Engineer: The target is a bacterial AraC effector-binding domain-containing protein.

Target sequence: MKNIEPFKIIEIATETTNDSGKAAQDLGKLWEKFFTENIIGKIPNKKSDEIYSIYTDYESNYKGKYTCVIGLKVDSLTDIPEDLVGREFKGGEYLKFIAKGEMPKAVQDTWQEIWAKDETLNRSYTADFEVYDEKSQLGENSEVEIFIAVS

Starting minibinder: DDDEEEDEWDEGHGYSDSVIRGPLKFYIRWLAEDADPDIRAELEELLVKLDEGYPLKDILREFKEVFKKMQ

This is the structural model for those sequences.
Amino acid sequence: MKNIEPFKIIEIATETTNDSGKAAQDLGKLWEKFFTENIIGKIPNKKSDEIYSIYTDYESNYKGKYTCVIGLKVDSLTDIPEDLVGREFKGGEYLKFIAKGEMPKAVQDTWQEIWAKDETLNRSYTADFEVYDEKSQLGENSEVEIFIAVS
Amino acid sequence: DDDEEEDEWDEGHGYSDSVIRGPLKFYIRWLAEDADPDIRAELEELLVKLDEGYPLKDILREFKEVFKKMQ
Repeated sequence: MKNIEPFKIIEIATETTNDSGKAAQDLGKLWEKFFTENIIGKIPNKKSDEIYSIYTDYESNYKGKYTCVIGLKVDSLTDIPEDLVGREFKGGEYLKFIAKGEMPKAVQDTWQEIWAKDETLNRSYTADFEVYDEKSQLGENSEVEIFIAVS
Repeated sequence: DDDEEEDEWDEGHGYSDSVIRGPLKFYIRWLAEDADPDIRAELEELLVKLDEGYPLKDILREFKEVFKKMQ
């Protein structure tokens, strides 16, 4: 159990659902935009270079609609570029999972574990997130932290 | 296009470079699963280059060209 302090993100986002491959398409387009439009370079007041992938605005649980957010932590939301969005996340109590191994399989397997345990984890469905840093591209030794909001 | 590397990256520096490779590999692999054979081959070549540590700027440039073909 981890307590996460409130934090600010400047980001791009899309609404999606896990149904019938829609998430794979919508998230793929969002990541393509993130890579090819230099979203990192547009974000002011960065706190770090870690990339956050955040799942929030859940209509129900992981089987319903939700918003995927990709962005970086920032110190301030006063200077938001016109085509980007600023959000504040309240934090709270989280379970931390560490996806270890070759990517992307390690992250995919970890989400399968989380979904298999959904009914027992007491997920609050406020905001869940993945944190990408330089450890995410170390081949078999790669690590990505995944934080699941709980009550 | 080639000059962009020197503007933002002095020595392969970036935490941005390192942190992008993981999600990029995931996305390219996902696209390859549904791609036509010629496009799949190009995407798989990019995955090999990612694994071999080729410069990210070159990979992204090549990826943009493949993505244009997919529309």

Analyst: All structures and binding effects discussed here are predicted by computation, not measured in a laboratory.

Engineer: What does Leu24Met do in the binder's second helix?

Analyst: The modelled interaction is about as strong as before. Met24 rests against the target's Phe35, but the starting design has no reliable placement to compare it with. The start remains the baseline.

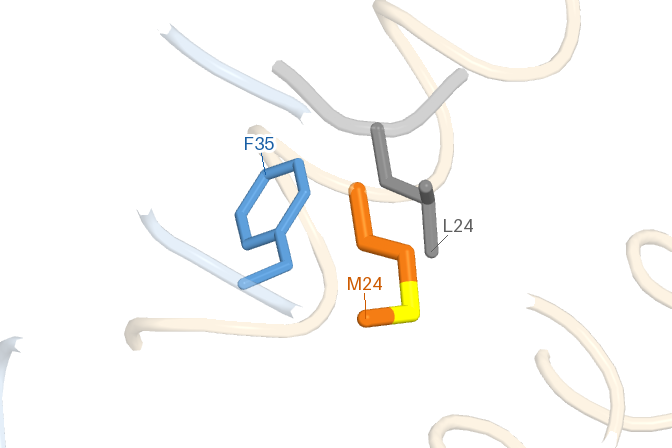
Leu24Met beside the target's Phe35, with the old side chain gray, the new one orange and target residues blue. These views use one predicted model apiece and draw its polar contacts as dashes; the text follows the consensus of the predictions, so the two can differ.

Engineer: And Glu8Tyr, in a binder loop?

Analyst: Predicted binding is essentially unchanged. An aromatic ring replaces a negative charge but finds no consistent partner on the target. The baseline keeps Glu8.

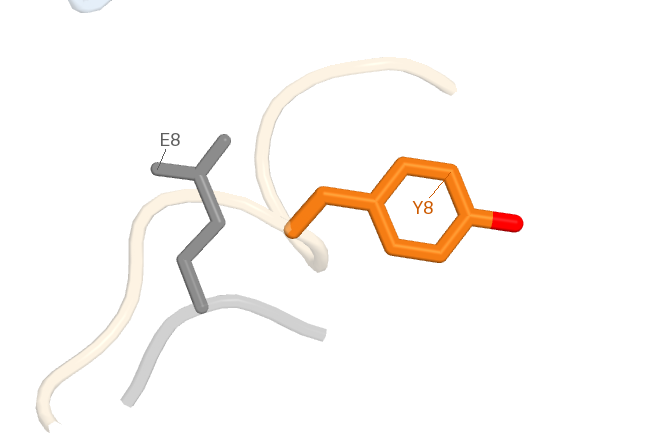
Glu8Tyr, with the old binder overlaid on the new pose and no target residue near enough to draw.

Engineer: What about Glu8Gln?

Analyst: It is no more or less likely to bind, by the model. Glutamine removes the charge at a similar size, and the binder's placement stays uncertain. The baseline stands.

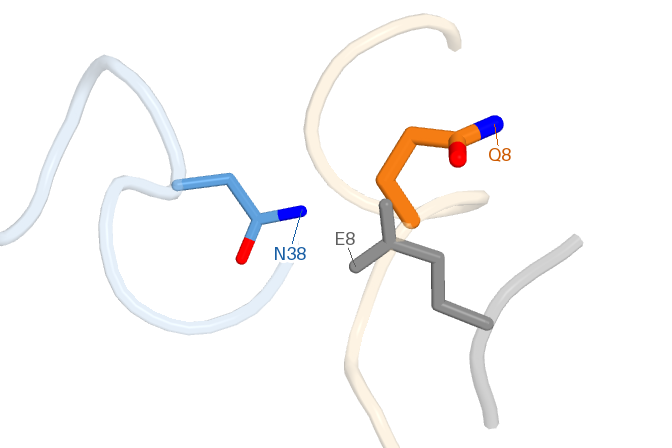
Glu8Gln and the target's Asn38, with the old binder overlaid on the new pose.

Engineer: How does Arg29Lys fare, in the second helix?

Analyst: The modelled interface improves, and this becomes the baseline. The binder now has a credible placement, with its Lys29 forming a salt bridge to the target's Glu102 and lying against Pro104. Arginine is also positive, so lysine's smaller tip may be what suits this site.

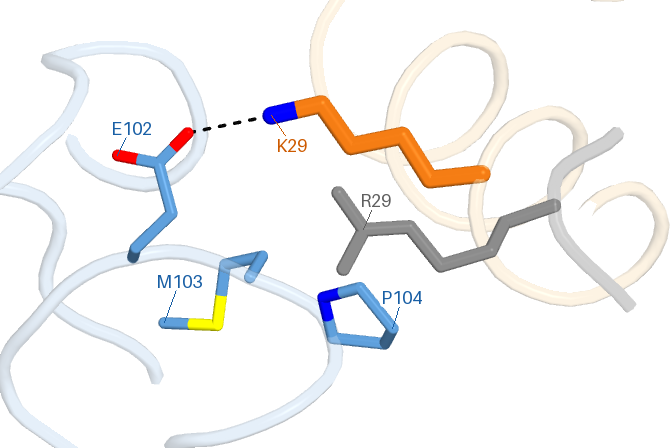
Arg29Lys with the target's Glu102, Met103 and Pro104.

Engineer: What comes of Val19Ile, in the same helix?

Analyst: The modelled interaction holds level. Ile19 keeps valine's contacts with the target's Asp49 and Ile51 and adds Glu50, while the binder's Ile20 picks up the target's Phe35. The extra contact brings no evident benefit, so Val19 stays.

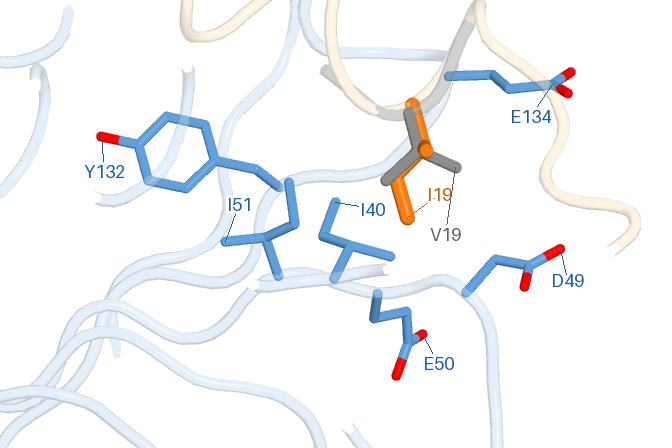
Val19Ile among the target's Ile40, Asp49, Glu50, Ile51, Tyr132 and Glu134.

Engineer: And Leu24Thr?

Analyst: This is a poorer predicted binder, and Leu24 stays. Leucine lies against the target's Phe35, whereas with threonine the whole binder's placement becomes uncertain. That ring probably needs a longer, nonpolar partner, such as leucine or methionine.

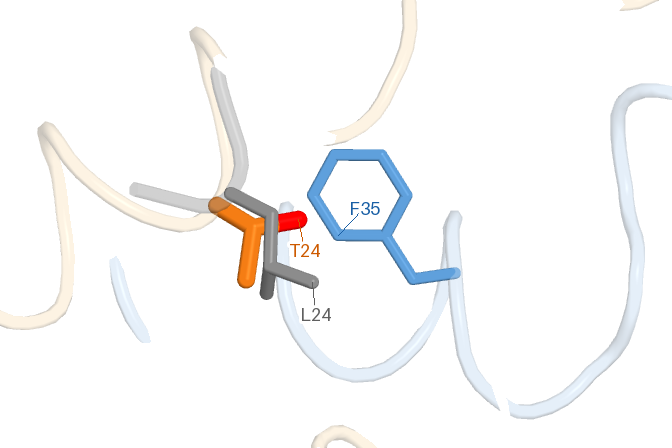
Leu24Thr beside the target's Phe35.

Engineer: What happens next door with Pro23Val?

Analyst: The modelled interaction gets much stronger, giving a new baseline. Val23 retains proline's contacts with the target's Trp31, Phe35 and Tyr132 and also reaches Ile51. The binder's Tyr27 gains contact with the target's Glu32, including a hydrogen bond to its backbone, and the binder's Trp30 meets Gly28, although Val19 leaves Asp49. Valine plausibly fills the hydrophobic patch better, and it restores the backbone NH that proline lacks, which may steady the helix.

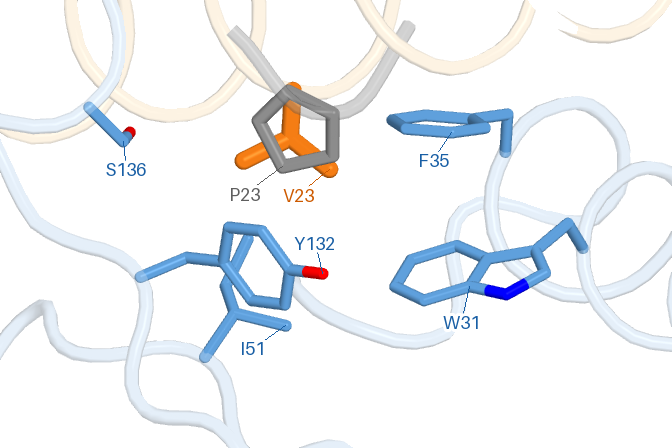
Pro23Val with the target's Trp31, Phe35, Ile51, Tyr132 and Ser136.

Engineer: Suppose Tyr15Phe, Ile20Leu and Val23Ile come together, all in that helix?

Analyst: The modelled interface deteriorates, so none is kept. Where Tyr15 touches the target's Asp49, Phe15 also reaches Ile40, Lys46, Glu50, Ile51 and Leu72. Leu20 keeps the target's Phe35 and Ile40, and Ile23 keeps valine's partners, but the binder's Val19 loses Ile51. The reshaped cluster may fit less well, though no single substitution can be blamed.

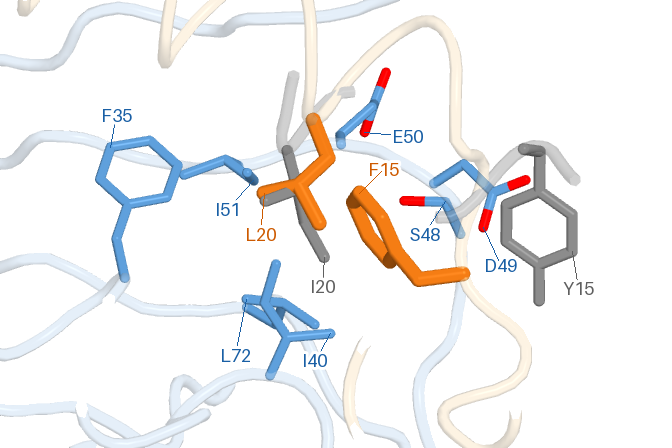
Tyr15Phe and Ile20Leu near the target's Phe35, Ile40, Asp49, Glu50, Ile51 and Leu72, with the old binder overlaid on the new pose.

Engineer: What about Trp30Met, farther along the helix?

Analyst: The variant is far less likely to bind, by the model, and Trp30 stays. Tryptophan spans the target's Ala24, Leu27, Gly28 and Pro104, while methionine holds only Pro104. The binder's Tyr27 also loses its hold on the target's Glu32. A slim, flexible chain apparently cannot cover the surface that the broad ring does.

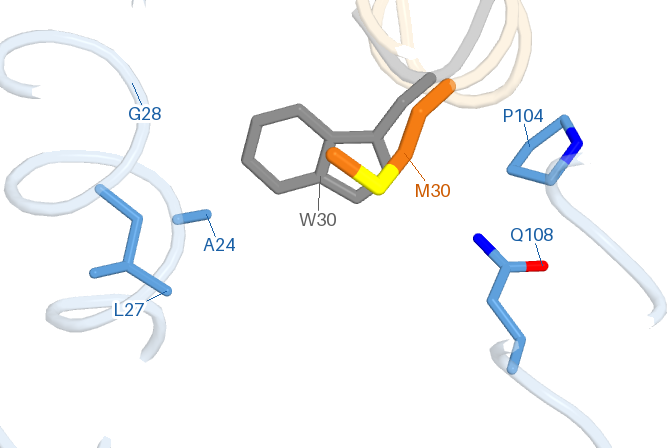
Trp30Met with the target's Ala24, Leu27, Gly28, Pro104 and Gln108.

Engineer: How do Ser16Ala, Ser18Arg and Ile20Val do as a set in the second helix?

Analyst: The modelled interaction gets weaker, and the baseline stands. Ala16 sits against the target's Asp49, which serine only grazes. Arg18 trades a faint touch on the target's Gln137 for a salt bridge with Glu134, and the smaller Val20 still meets Phe35 and Ile40. The binder's Tyr15 adds a hydrogen bond to the target's Glu50 and contact with Glu134. These contacts do not explain the decline, and the substitutions' effects cannot be separated.

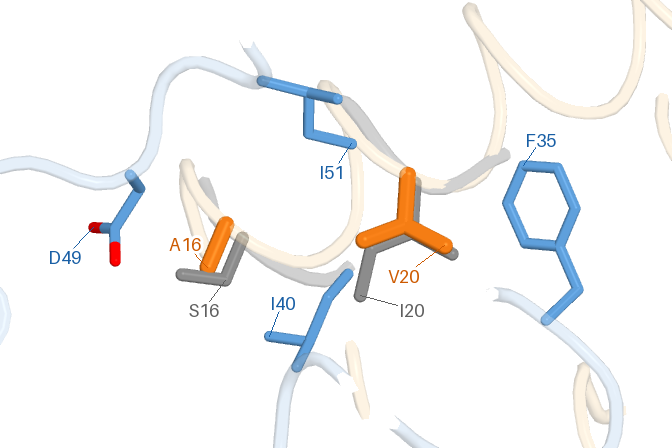
Ile20Val and Ser16Ala with the target's Phe35, Ile40, Asp49 and Ile51.

Engineer: And Lys29His?

Analyst: The modelled interface deteriorates sharply, so lysine stays. Histidine still touches the target's Pro104 but loses both the salt bridge to Glu102 and lysine's hydrogen bond to the Met103 backbone. Shorter and mostly uncharged, it seems unable to stand in for an amine on a flexible chain.

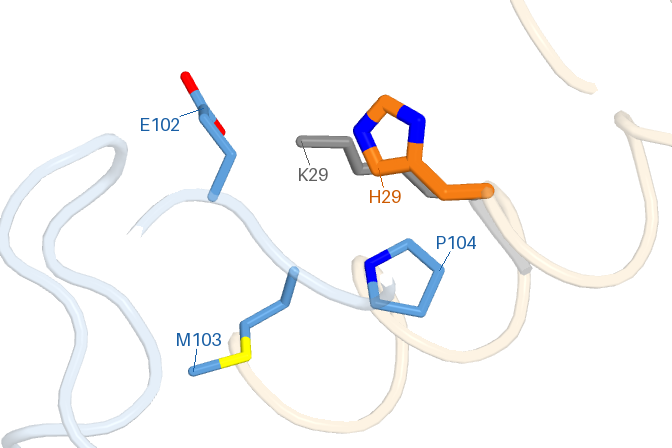
Lys29His with the target's Glu102, Met103 and Pro104.

Engineer: What does Phe67Leu do in the binder's fourth helix?

Analyst: It makes a much poorer predicted binder and is not kept. Phenylalanine lies across the target's Gly28, Lys29 and Glu32, but leucine reaches only Glu32. The binder's Phe63 also loses Glu32, and a new hydrogen bond from the binder's Gly22 backbone to the target's Gln137 does not compensate. A flat ring probably suits the helix surface that the target's glycine leaves open.

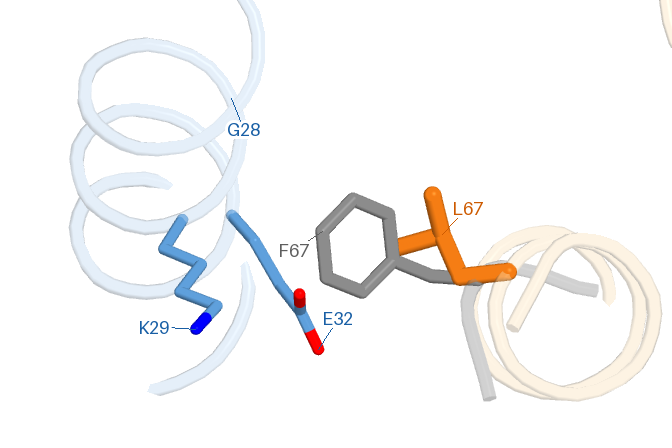
Phe67Leu with the target's Gly28, Lys29 and Glu32.

Engineer: And Trp9Tyr, in the binder's early loop?

Analyst: By the model, the likelihood of binding hardly moves. Neither ring makes a lasting target contact in this comparison, which may be why. The baseline keeps Trp9.

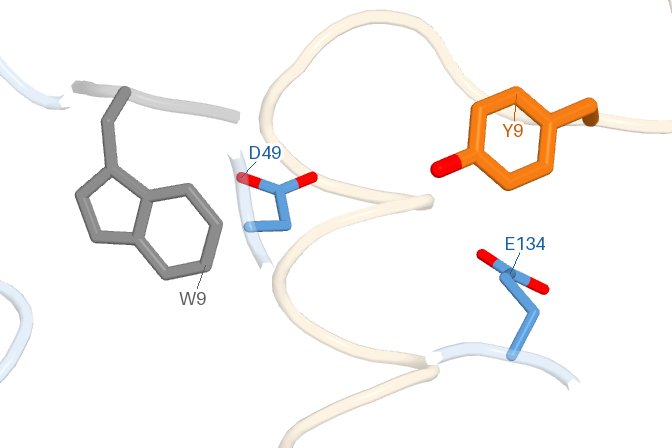
Trp9Tyr and the target's Asp49 and Glu134, with the old binder overlaid on the new pose.

Engineer: What follows from Tyr27Arg, in the second helix?

Analyst: The modelled interaction stays about the same, as does the baseline. Tyrosine touches the target's Gly28, Trp31, Glu32 and Phe35 and hydrogen-bonds to the backbone of Gly28 and Glu32, yet arginine retains only Trp31. The binder's Trp30 shifts from the target's Ala24, Leu27 and Gly28 to Val107 and Gln108. Tyrosine's many contacts therefore look dispensable, perhaps partly because the tryptophan finds other surface to cover.

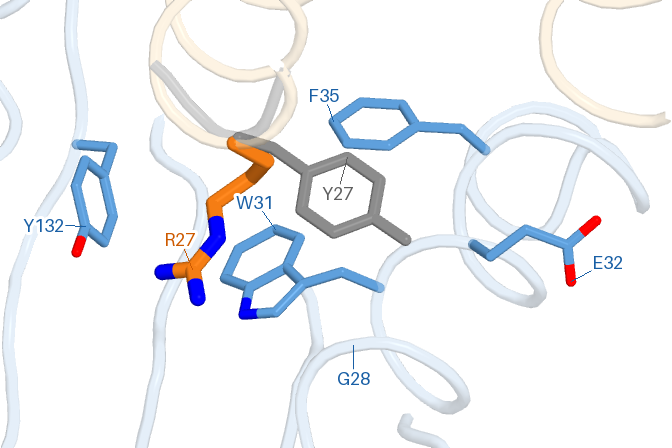
Tyr27Arg with the target's Gly28, Trp31, Glu32, Phe35 and Tyr132.

Engineer: How about Leu60Ile, in the fourth helix?

Analyst: It is a comparable predicted binder, so Leu60 remains. Isoleucine keeps the target's Phe35 and adds Thr36, while the binder's Tyr15 gains a hydrogen bond to the target's Ser48 backbone. Either branched hydrophobic side chain seems adequate here.

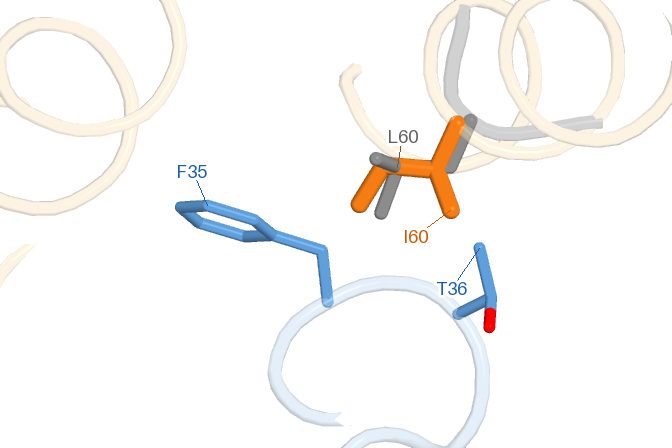
Leu60Ile with the target's Phe35 and Thr36.

Engineer: And Phe63Gln, a turn along that helix?

Analyst: The modelled interaction gets much weaker, and Phe63 stays. Its ring rests against the target's Glu32 and Thr36, whereas glutamine offers only a hydrogen bond to Glu32. The binder's Tyr27 also bonds to Glu32, and its Tyr15 gains the target's Ser48 backbone and Ile51. Exposed hydrogen bonds compete with water, so they probably cannot repay the loss of nonpolar coverage.

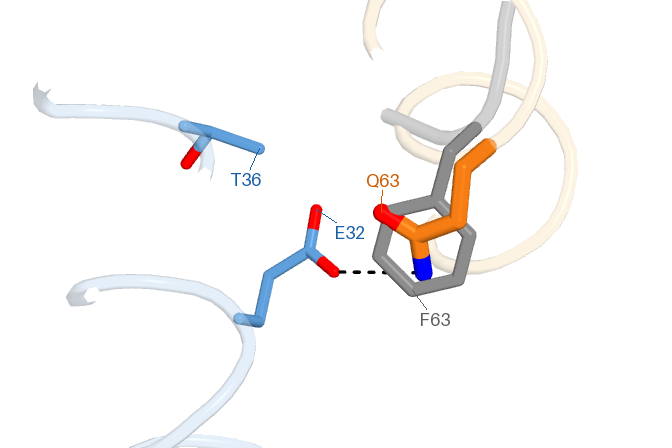
Phe63Gln with the target's Glu32 and Thr36.

Engineer: What about Tyr15Thr, Ser16Ala and Tyr27Val together?

Analyst: This variant is more likely to bind, by the model, and all three substitutions enter the baseline. Thr15 only skims the target's Asp49 and Glu134, where tyrosine leans on Asp49. Ala16 closes in on Asp49 and hydrogen-bonds to it through its own backbone. Val27 keeps only the target's Trp31, giving up tyrosine's other contacts and hydrogen bonds. Smaller side chains may let the helix seat better, but no substitution earns individual credit, and Ser16Ala also appears in the weaker set with Ser18Arg and Ile20Val.

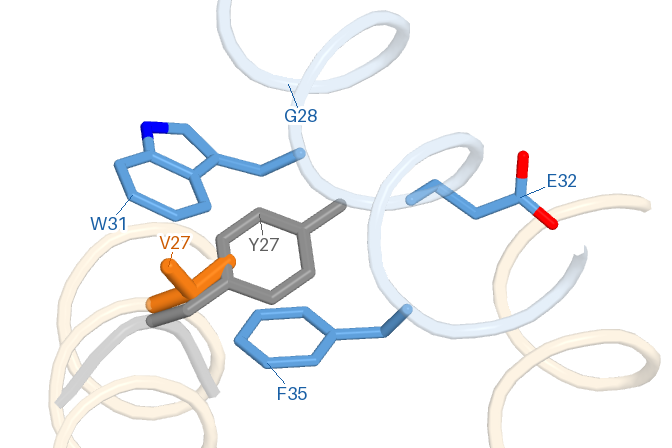
Tyr27Val with the target's Gly28, Trp31, Glu32 and Phe35.

Engineer: Which design comes out best overall?

Analyst: That last baseline, carrying Tyr15Thr, Ser16Ala, Pro23Val, Tyr27Val and Arg29Lys. It is a far better predicted binder than the start, with a confidently modelled interface.

Final sequence: DDDEEEDEWDEGHGTADSVIRGVLKFVIKWLAEDADPDIRAELEELLVKLDEGYPLKDILREFKEVFKKMQ

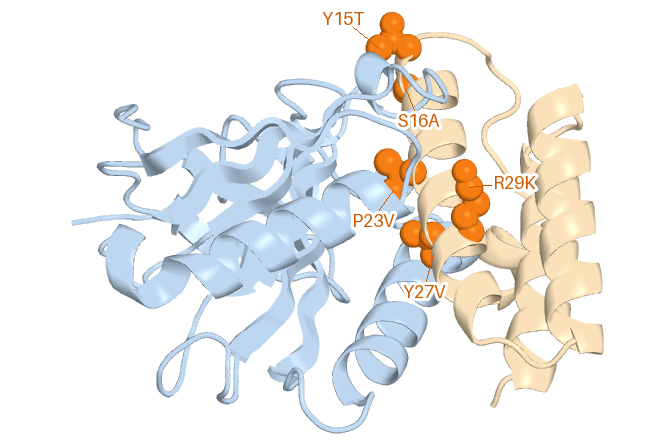
The whole final complex, with the target pale blue, the binder pale orange and side chains that differ from the start as orange spheres.

Engineer: So what does this target want from a binder?

Analyst: The predictions favor a hydrophobic face on the second helix. The binder's Val23 sits among the target's Trp31, Phe35, Ile51 and Tyr132, flanked by Ile20 and Leu24 on Phe35 and Val19 on Ile51. The binder's Phe26 meets the target's Met103, Pro104, Val107 and Tyr132, though no variant tests it.

They also favor broad aromatic rings at binder positions 30, 63 and 67, covering the target's helical surface from Ala24 to Thr36, with Trp30 also reaching Pro104. Binder position 29 does best with lysine, paired with the target's Glu102 and Met103 backbone. Positions 15, 16 and 27 do well with small side chains in combination, and position 60 accepts leucine or isoleucine.

The model argues against proline at 23, threonine at 24, arginine or histidine at 29, and replacing the rings at 30, 63 or 67 with smaller or polar side chains. The substitutions tried at loop positions 8 and 9 make little difference, and extra contacts or salt bridges alone do not ensure stronger predicted binding.